Target, a bacterial SH3 domain from Moraxella cuniculi: MNIKLIAFALIGTLGALTANANQYTLQSGSAYIQTKTDGYVYMRNAPHPNATRIQRLNDYTDVQVLSCEGRTVRRTDVAAQGQKGKWCRVSANGRTGYVFSPYLRYY

Starting binder, a 115-residue nanobody: QVQLVESGGGLVQAGGSLRLSCAASGFTDPILRMAWYRQAPGKEREWVAAILVLSDETKYADSVKGRFTISRDNAKNTVYLQMNSLKPEDTAVYYCYVFSARSYWGQGTQVTVSA

The predicted pose of the binder on its target:
Amino acid sequence: MNIKLIAFALIGTLGALTANANQYTLQSGSAYIQTKTDGYVYMRNAPHPNATRIQRLNDYTDVQVLSCEGRTVRRTDVAAQGQKGKWCRVSANGRTGYVFSPYLRYY
Amino acid sequence: QVQLVESGGGLVQAGGSLRLSCAASGFTDPILRMAWYRQAPGKEREWVAAILVLSDETKYADSVKGRFTISRDNAKNTVYLQMNSLKPEDTAVYYCYVFSARSYWGQGTQVTVSA
Repeated sequence: MNIKLIAFALIGTLGALTANANQYTLQSGSAYIQTKTDGYVYMRNAPHPNATRIQRLNDYTDVQVLSCEGRTVRRTDVAAQGQKGKWCRVSANGRTGYVFSPYLRYY
Repeated sequence: QVQLVESGGGLVQAGGSLRLSCAASGFTDPILRMAWYRQAPGKEREWVAAILVLSDETKYADSVKGRFTISRDNAKNTVYLQMNSLKPEDTAVYYCYVFSARSYWGQGTQVTVSA
């Protein structure tokens, strides 16, 4: 679970003598929007593609992923091109909502 | 506590160069991305260039590729934007941006490019 990765990264930042090994461990939850086509996605108020849009998130918008504990689903709509993923709860620009996980690139 | 301090803006003739600096201080979480954005009067703020701190990978908006270079000082949390071959359309307020667990924005520095 992502919380365990956070704890591991914190252990690495406590100055263990192998300090450089943990600089490649992503800070748990830190990610950015990356689509295949210089695009954008919408943050949604519920975990599905027809839910109300909260805000537009352009490519390379930084987000903090709060959880991805939902079911893995395959989106069959044209925009998602059949990709499998989870709807993750994220924070971006002071707002919280859902983003489909294939659009998230972790640091 | 976190501070982003931009400098290096000013007035320059078309074809000229400027170098922007942004000193970042007061961060308690790792800095993951440093970037520059700009906003011209009456327009939305737009991304210009970014550097991923862990990999040193750089990325540029198409409108500035080949003219602008982003870099950072390894000993300091300072990011730079070298702007060459400036055009009047580069006129904007330029904002320093840092991602470190959340997003942080500088106050901006004015760049004005005269014909």

The site is mostly a face of target strands, carrying Ser30, Tyr32, Tyr60, Asp62, Val63, Gln64 and Ser91, with Tyr107 on a loop. Numbering runs sequentially along each chain rather than following an antibody scheme. All structures and outcomes here are model predictions, not experimental results.

At the start, the binder's CDR1 sets Leu32 and Arg33 against target Tyr107, and Arg33 also reaches target Asp62. In CDR2, Leu52 meets target Tyr107 and Lys59 meets target Tyr60. CDR3 brings Tyr97 and Phe99 around target Asp62. Each variant is built on the working design, meaning the best so far, and compared with it. All changes are in the binder.

## Variant 1: position 33

With Arg33 to Leu, predicted affinity falls far below that of the working design. The arginine forms a salt bridge with target Asp62 and both hydrogen-bonds to and rests against target Tyr107. With leucine, the model cannot place the binder reliably. A short hydrocarbon side chain offers neither charge nor hydrogen bonds, so the likely problem is the loss of these polar links.

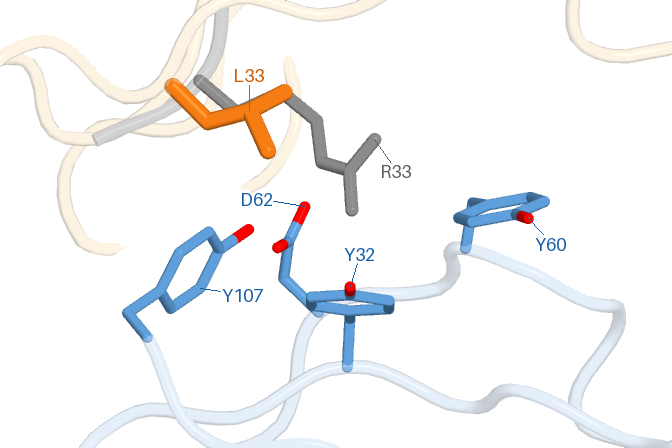
Arg33 to Leu near target Tyr60, Asp62 and Tyr107, with the old side chain gray, the new one orange and target residues blue. Dashes in these pictures mark polar contacts in a single prediction; the text counts only contacts that most of the models share.

## Variant 2: positions 32, 59 and 103

For Leu32 to Tyr, Lys59 to Leu and Ser103 to Val, predicted binding holds about steady. The new tyrosine keeps target Tyr107 and adds target Ser30, while leucine lies against target Tyr60 as the lysine does. In CDR3, Ser103 only grazes target Asp62, and valine makes no lasting contact. The binder also shifts, costing Arg33 and Leu52 their packing against target Tyr107. Gains and losses may cancel, and the starting design stays.

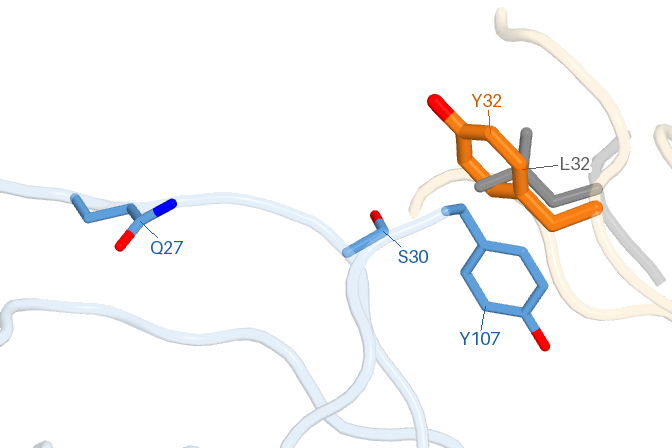
Leu32 to Tyr, with target Gln27, Ser30 and Tyr107.

## Variant 3: positions 33, 97 and 99

If Arg33 to Val, Tyr97 to Gly and Phe99 to Leu go in together, the target is expected to find the binder a much looser partner. No dependable complex emerges. All three original residues meet target Asp62: arginine by salt bridge, tyrosine by hydrogen bond, and phenylalanine with a ring that also covers target Ser30 and Tyr107. Losing the charge could be enough, judging by variant 1, so this says little about the other two.

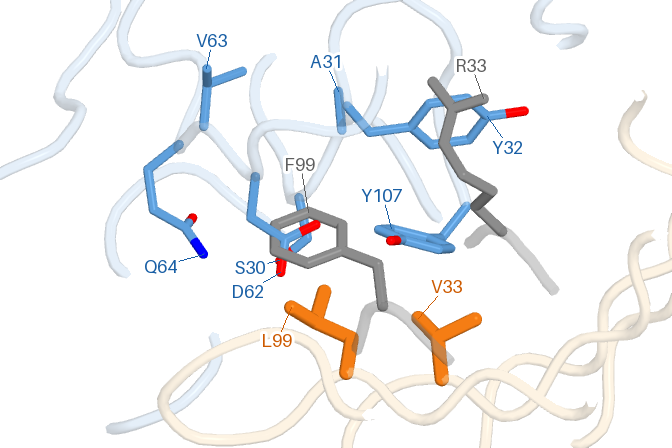
Phe99 to Leu and Arg33 to Val, with target Ser30, Asp62, Val63, Gln64 and Tyr107.

## Variant 4: positions 32, 33 and 99

By the model's reckoning, Leu32 to Trp, Arg33 to Lys and Phe99 to Trp make a stronger binder. In a shifted pose, Trp32 keeps target Tyr107 and now also packs against and hydrogen-bonds to target Ser30. Trp99 retains the phenylalanine's contacts, spreads onto target Val63 and Gln64, and makes its own hydrogen bond to target Ser30. Lys33 preserves the salt bridge to target Asp62 but gives up the arginine's hold on target Tyr107.

Tryptophan combines a broad ring with an NH donor, which plausibly suits a strand surface bearing a serine hydroxyl. The credit cannot be divided, and all three changes enter the working design.

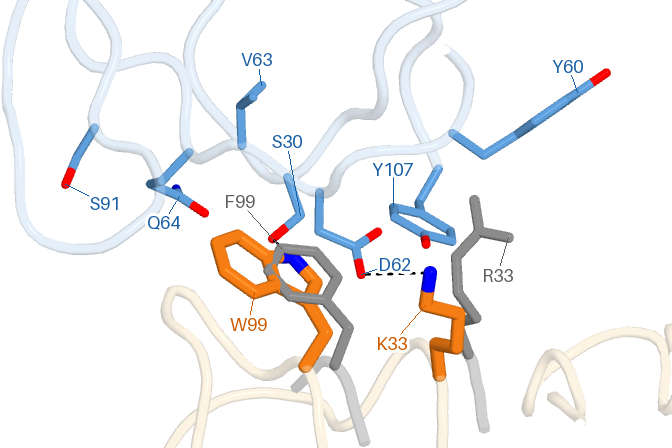
Phe99 to Trp and Arg33 to Lys, with target Ser30, Asp62, Val63, Gln64 and Tyr107.

## Variant 5: positions 32, 33 and 52

With Trp32 to Gly, Lys33 to Gln and Leu52 to Tyr, computed affinity drops sharply. The binder has no convincing placement. Glycine removes the ring lying against target Ser30 and Tyr107, and glutamine, though polar, cannot form a salt bridge with target Asp62. Leu52 only brushes target Tyr107 in the working design, so the CDR1 losses are the likelier causes.

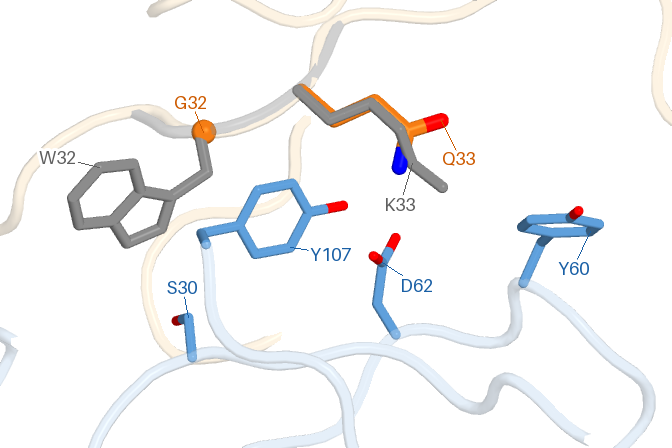
Lys33 to Gln and Trp32 to Gly, laid onto the earlier pose, with target Ser30, Asp62 and Tyr107.

## Variant 6: positions 33, 99 and 101

For Lys33 to Tyr, Trp99 to Leu and Ala101 to Ser, modelled binding is much lower. The model settles on no pose. Tyrosine brings no positive charge to target Asp62, while leucine lacks the tryptophan's breadth and its hydrogen bond to target Ser30. Either loss could matter more than the change at Ala101, a CDR3 residue that just skims target Ser30 and Gln64.

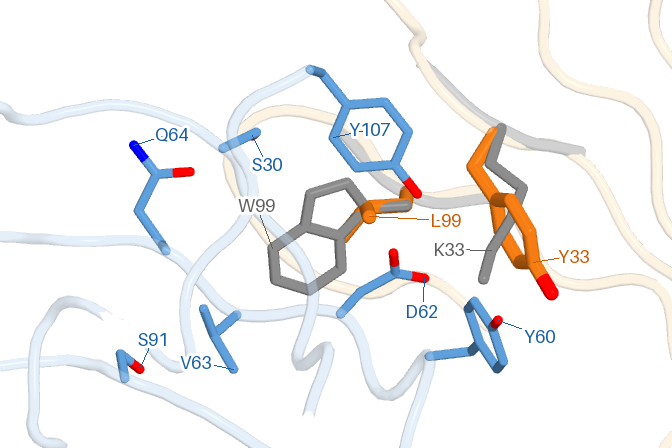
Trp99 to Leu and Lys33 to Tyr, laid onto the earlier pose, with target Ser30, Asp62, Val63, Gln64 and Tyr107.

## Variant 7: positions 97, 99 and 101

Put in Tyr97 to Phe, Trp99 to Leu and Ala101 to Gly, and the target is predicted to hold the binder far more loosely. Lys33 is intact, yet no reliable complex forms, so its charge alone appears insufficient. Phenylalanine lacks the hydroxyl that lets Tyr97 hydrogen-bond to target Asp62, and leucine again replaces the broad ring at 99.

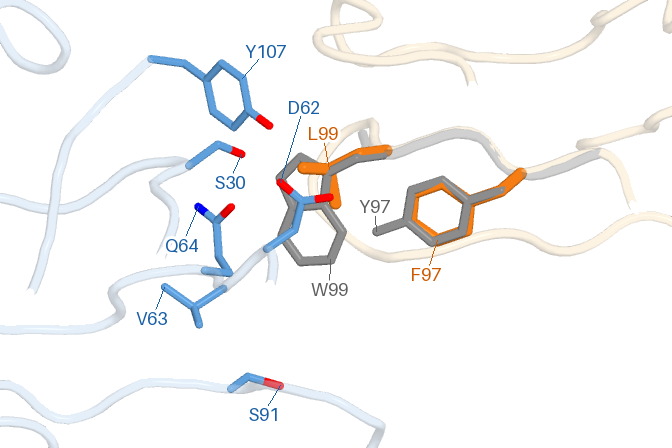
Trp99 to Leu and Tyr97 to Phe, laid onto the earlier pose, with target Ser30, Asp62, Val63 and Gln64.

## Variant 8: position 101

The model rates Ala101 to Gly about as good a binder as the working design. Both residues make only glancing contact with target Ser30 and Gln64, so the methyl group seems to contribute little. That points to positions 97 and 99 as the trouble in variant 7. The alanine stays.

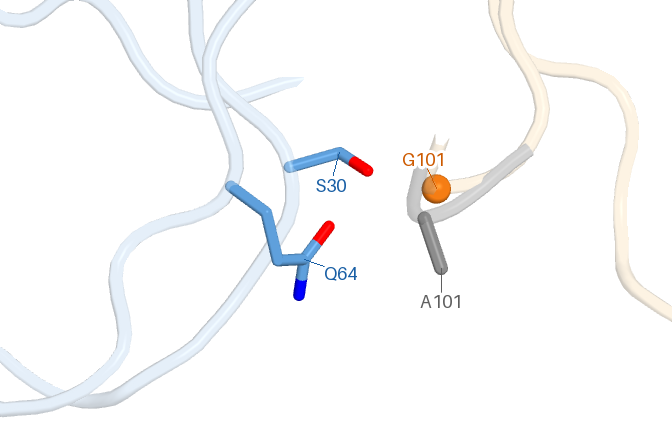
Ala101 to Gly, with target Ser30 and Gln64.

## Variant 9: positions 32, 97 and 101

With Trp32 to Gly, Tyr97 to Trp and Ala101 to Val, predicted affinity is greatly reduced. The binder's position becomes uncertain even with Lys33 and Trp99 present. Glycine gives up the packing on target Ser30 and Tyr107, and the bulkier tryptophan at 97 may be unable to reproduce the tyrosine's bond to target Asp62. Crowding by valine cannot be excluded either.

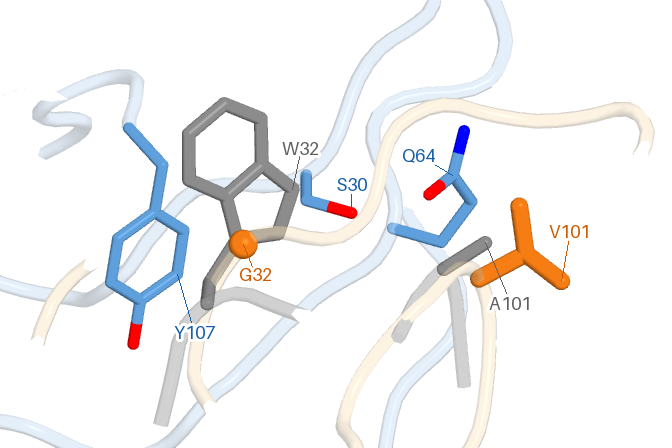
Trp32 to Gly and Ala101 to Val, with target Ser30, Gln64 and Tyr107.

## Variant 10: positions 97, 99 and 101

For Tyr97 to His, Trp99 to Ala and Ala101 to Gln, computed binding is far lower. There is no trustworthy pose to inspect. Alanine removes nearly all of the side chain covering target Ser30, Val63 and Gln64. Histidine can donate a hydrogen bond, but it is shorter than tyrosine and may not reach target Asp62.

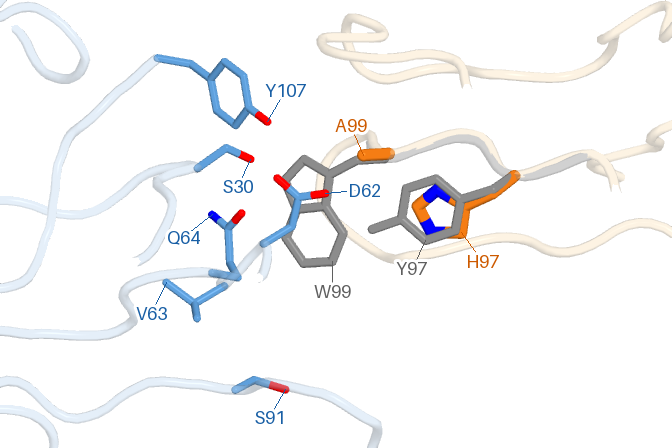
Trp99 to Ala and Tyr97 to His, laid onto the earlier pose, with target Ser30, Asp62, Val63 and Gln64.

## Variant 11: position 59

If Lys59 to Arg is introduced, the target is expected to find the binder a tighter partner. In the working design this CDR2 lysine hardly reaches target Tyr60, whereas arginine packs against it. The charge is unchanged, so the gain probably comes from extra reach and a flat guanidinium group, which sits well on aromatic rings. This change stands alone and earns the credit. Arg59 is carried forward.

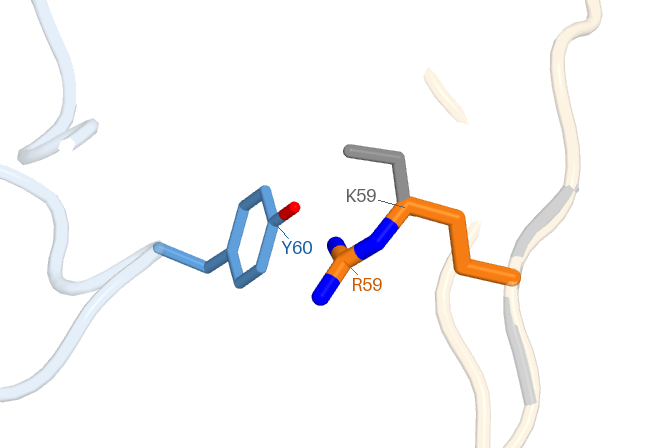
Lys59 to Arg beside target Tyr60, with the old binder laid onto the new pose.

## Variant 12: position 33

By the model's estimate, Lys33 to Leu gives a much weaker binder. By now the lysine bridges to target Asp62, hydrogen-bonds to the backbone of target Tyr60 and leans on target Tyr107. With leucine, no credible pose remains. This single change echoes variant 1 and suggests that the improvements elsewhere cannot replace the charged anchor.

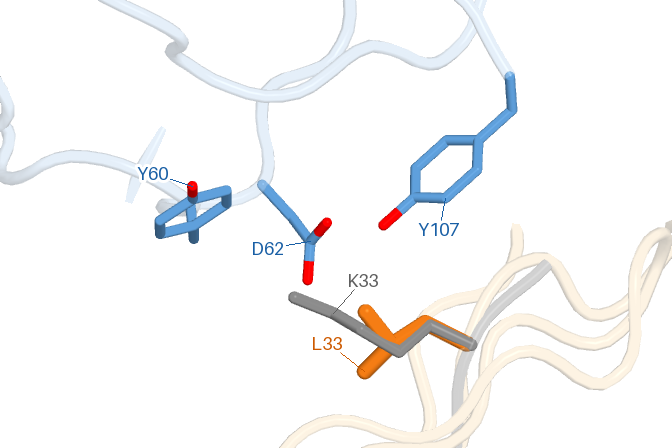
Lys33 to Leu, laid onto the earlier pose, with target Tyr60, Asp62 and Tyr107.

## Variant 13: positions 29, 52 and 54

With Asp29 to Gly, Leu52 to Glu and Leu54 to Arg, predicted affinity increases. Glu52 keeps the leucine's packing against target Tyr107 and adds a hydrogen bond to target Tyr60. Nearby, Lys33 and framework Trp47 gain packing on target Tyr60, and Trp32 shows its hydrogen bond to target Ser30 again.

Glutamate offers a carbon stem for packing and a tip that accepts hydrogen bonds, making it the most visible explanation, but it is not tested alone. Positions 29 in CDR1 and 54 in CDR2 have no persistent target contact before or after, so contacts do not explain their role. All three changes join the working design.

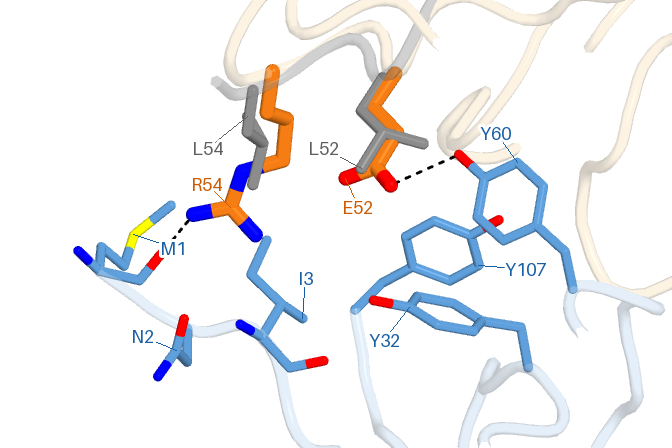
Leu52 to Glu and Leu54 to Arg, with target Tyr32, Tyr60 and Tyr107 among the residues drawn.

## Variant 14: positions 54, 59 and 97

For Arg54 to Thr, Arg59 to Ile and Tyr97 to Asn, modelled binding is much lower. The binder cannot be placed with confidence. Arg59 now hydrogen-bonds to target Tyr32 as well as lying on target Tyr60, and isoleucine cannot make that bond. Asparagine may be too short to replace Tyr97 at target Asp62. Since variant 2 tolerates leucine at 59, albeit in an earlier design, isoleucine need not be the main cause.

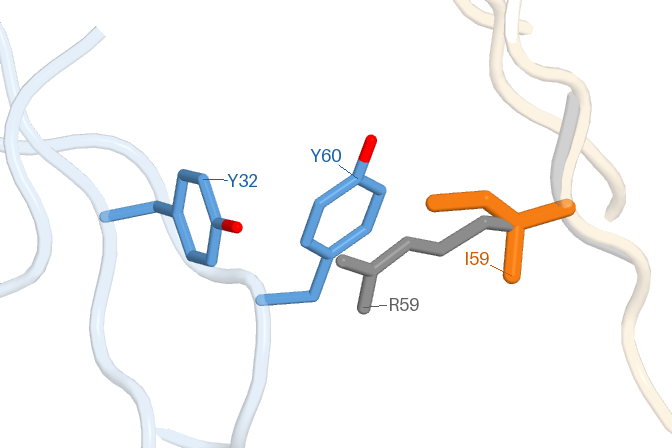
Arg59 to Ile, laid onto the earlier pose, with target Tyr32 and Tyr60.

## Variant 15: positions 33, 54 and 97

Build in Lys33 to Gly, Arg54 to Gln and Tyr97 to Leu, and the target is predicted to find a far looser partner. No stable placement appears. Position 54 has no regular contact to lose, but the other two changes strip target Asp62 of both its salt bridge and its hydrogen bond from tyrosine, which is the likeliest explanation.

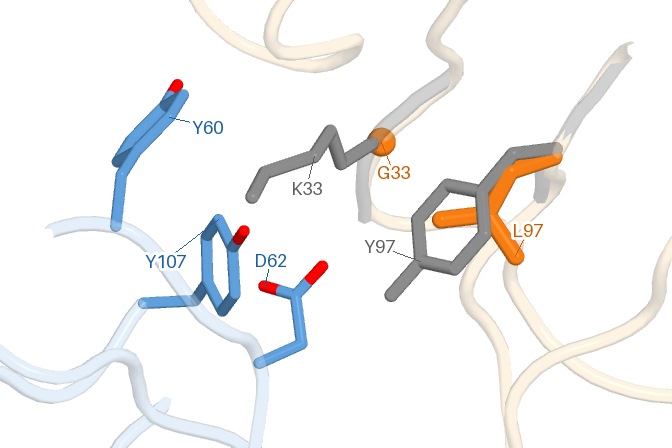
Lys33 to Gly and Tyr97 to Leu, laid onto the earlier pose, with target Tyr60, Asp62 and Tyr107.

## Variant 16: positions 97, 99 and 101

In the model's view, Tyr97 to Arg, Trp99 to Asp and Ala101 to Ile make a far weaker binder. The pose is unresolved. Aspartate replaces the ring spanning target Ser30, Asp62, Val63 and Gln64 with a small acid that may repel that target aspartate. Arginine at 97 could in principle pair with target Asp62, but it does not rescue this combination.

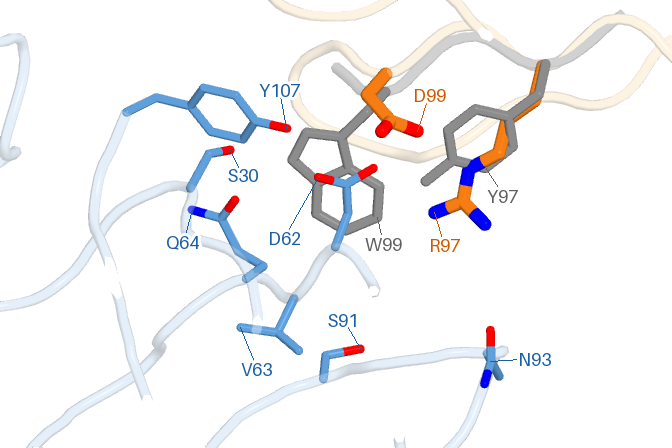
Trp99 to Asp and Tyr97 to Arg, laid onto the earlier pose, with target Ser30, Asp62, Val63 and Gln64.

## Variant 17: positions 97, 99 and 101

With Tyr97 to Trp, Trp99 to Tyr and Ala101 to Val, computed affinity decreases steeply. The model finds no reliable complex although both 97 and 99 remain aromatic. Swapping the rings moves the donors serving target Asp62 and Ser30, so exact geometry probably matters. Trp97 and Val101 also appear together in variant 9, so tyrosine at 99 may not be to blame.

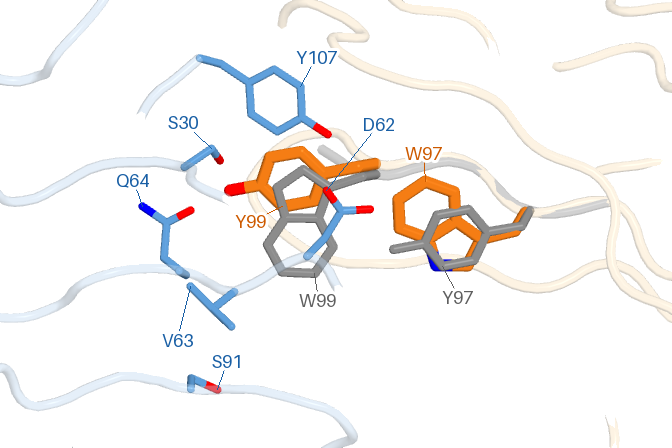
Trp99 to Tyr and Tyr97 to Trp, laid onto the earlier pose, with target Ser30, Asp62, Val63 and Gln64.

## What this target wants

The best design overall is variant 13: QVQLVESGGGLVQAGGSLRLSCAASGFTGPIWKMAWYRQAPGKEREWVAAIEVRSDETRYADSVKGRFTISRDNAKNTVYLQMNSLKPEDTAVYYCYVWSARSYWGQGTQVTVSA

It carries Gly29, Trp32, Lys33, Glu52, Arg54, Arg59 and Trp99. Its predicted binding is far better than the starting design's, and its modelled interface is confident.

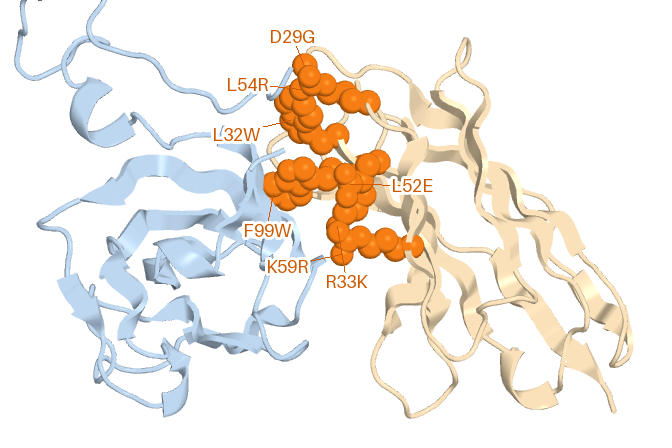
The final complex, with the target pale blue, the binder pale orange and side chains that differ from the start as orange spheres.

The predictions most clearly favor a long, positively charged side chain at binder position 33, lysine or arginine, paired with target Asp62. They also favor keeping Tyr97 beside it as a hydrogen-bond donor, although that position is only ever changed alongside others.

Around this anchor, they favor broad rings at binder positions 32 and 99. As tryptophans, both hydrogen-bond to target Ser30, with Trp32 covering target Tyr107 and Trp99 extending over target Val63 and Gln64. At target Tyr60, they favor long side chains with polar tips: Arg59, which also bonds to target Tyr32, and more tentatively Glu52, with packing from binder Trp47 and Ala50. Binder position 101 accepts alanine or glycine.

The predictions argue against a neutral residue at 33, and against combinations that replace Tyr97, put glycine at 32 or remove the aromatic ring at 99.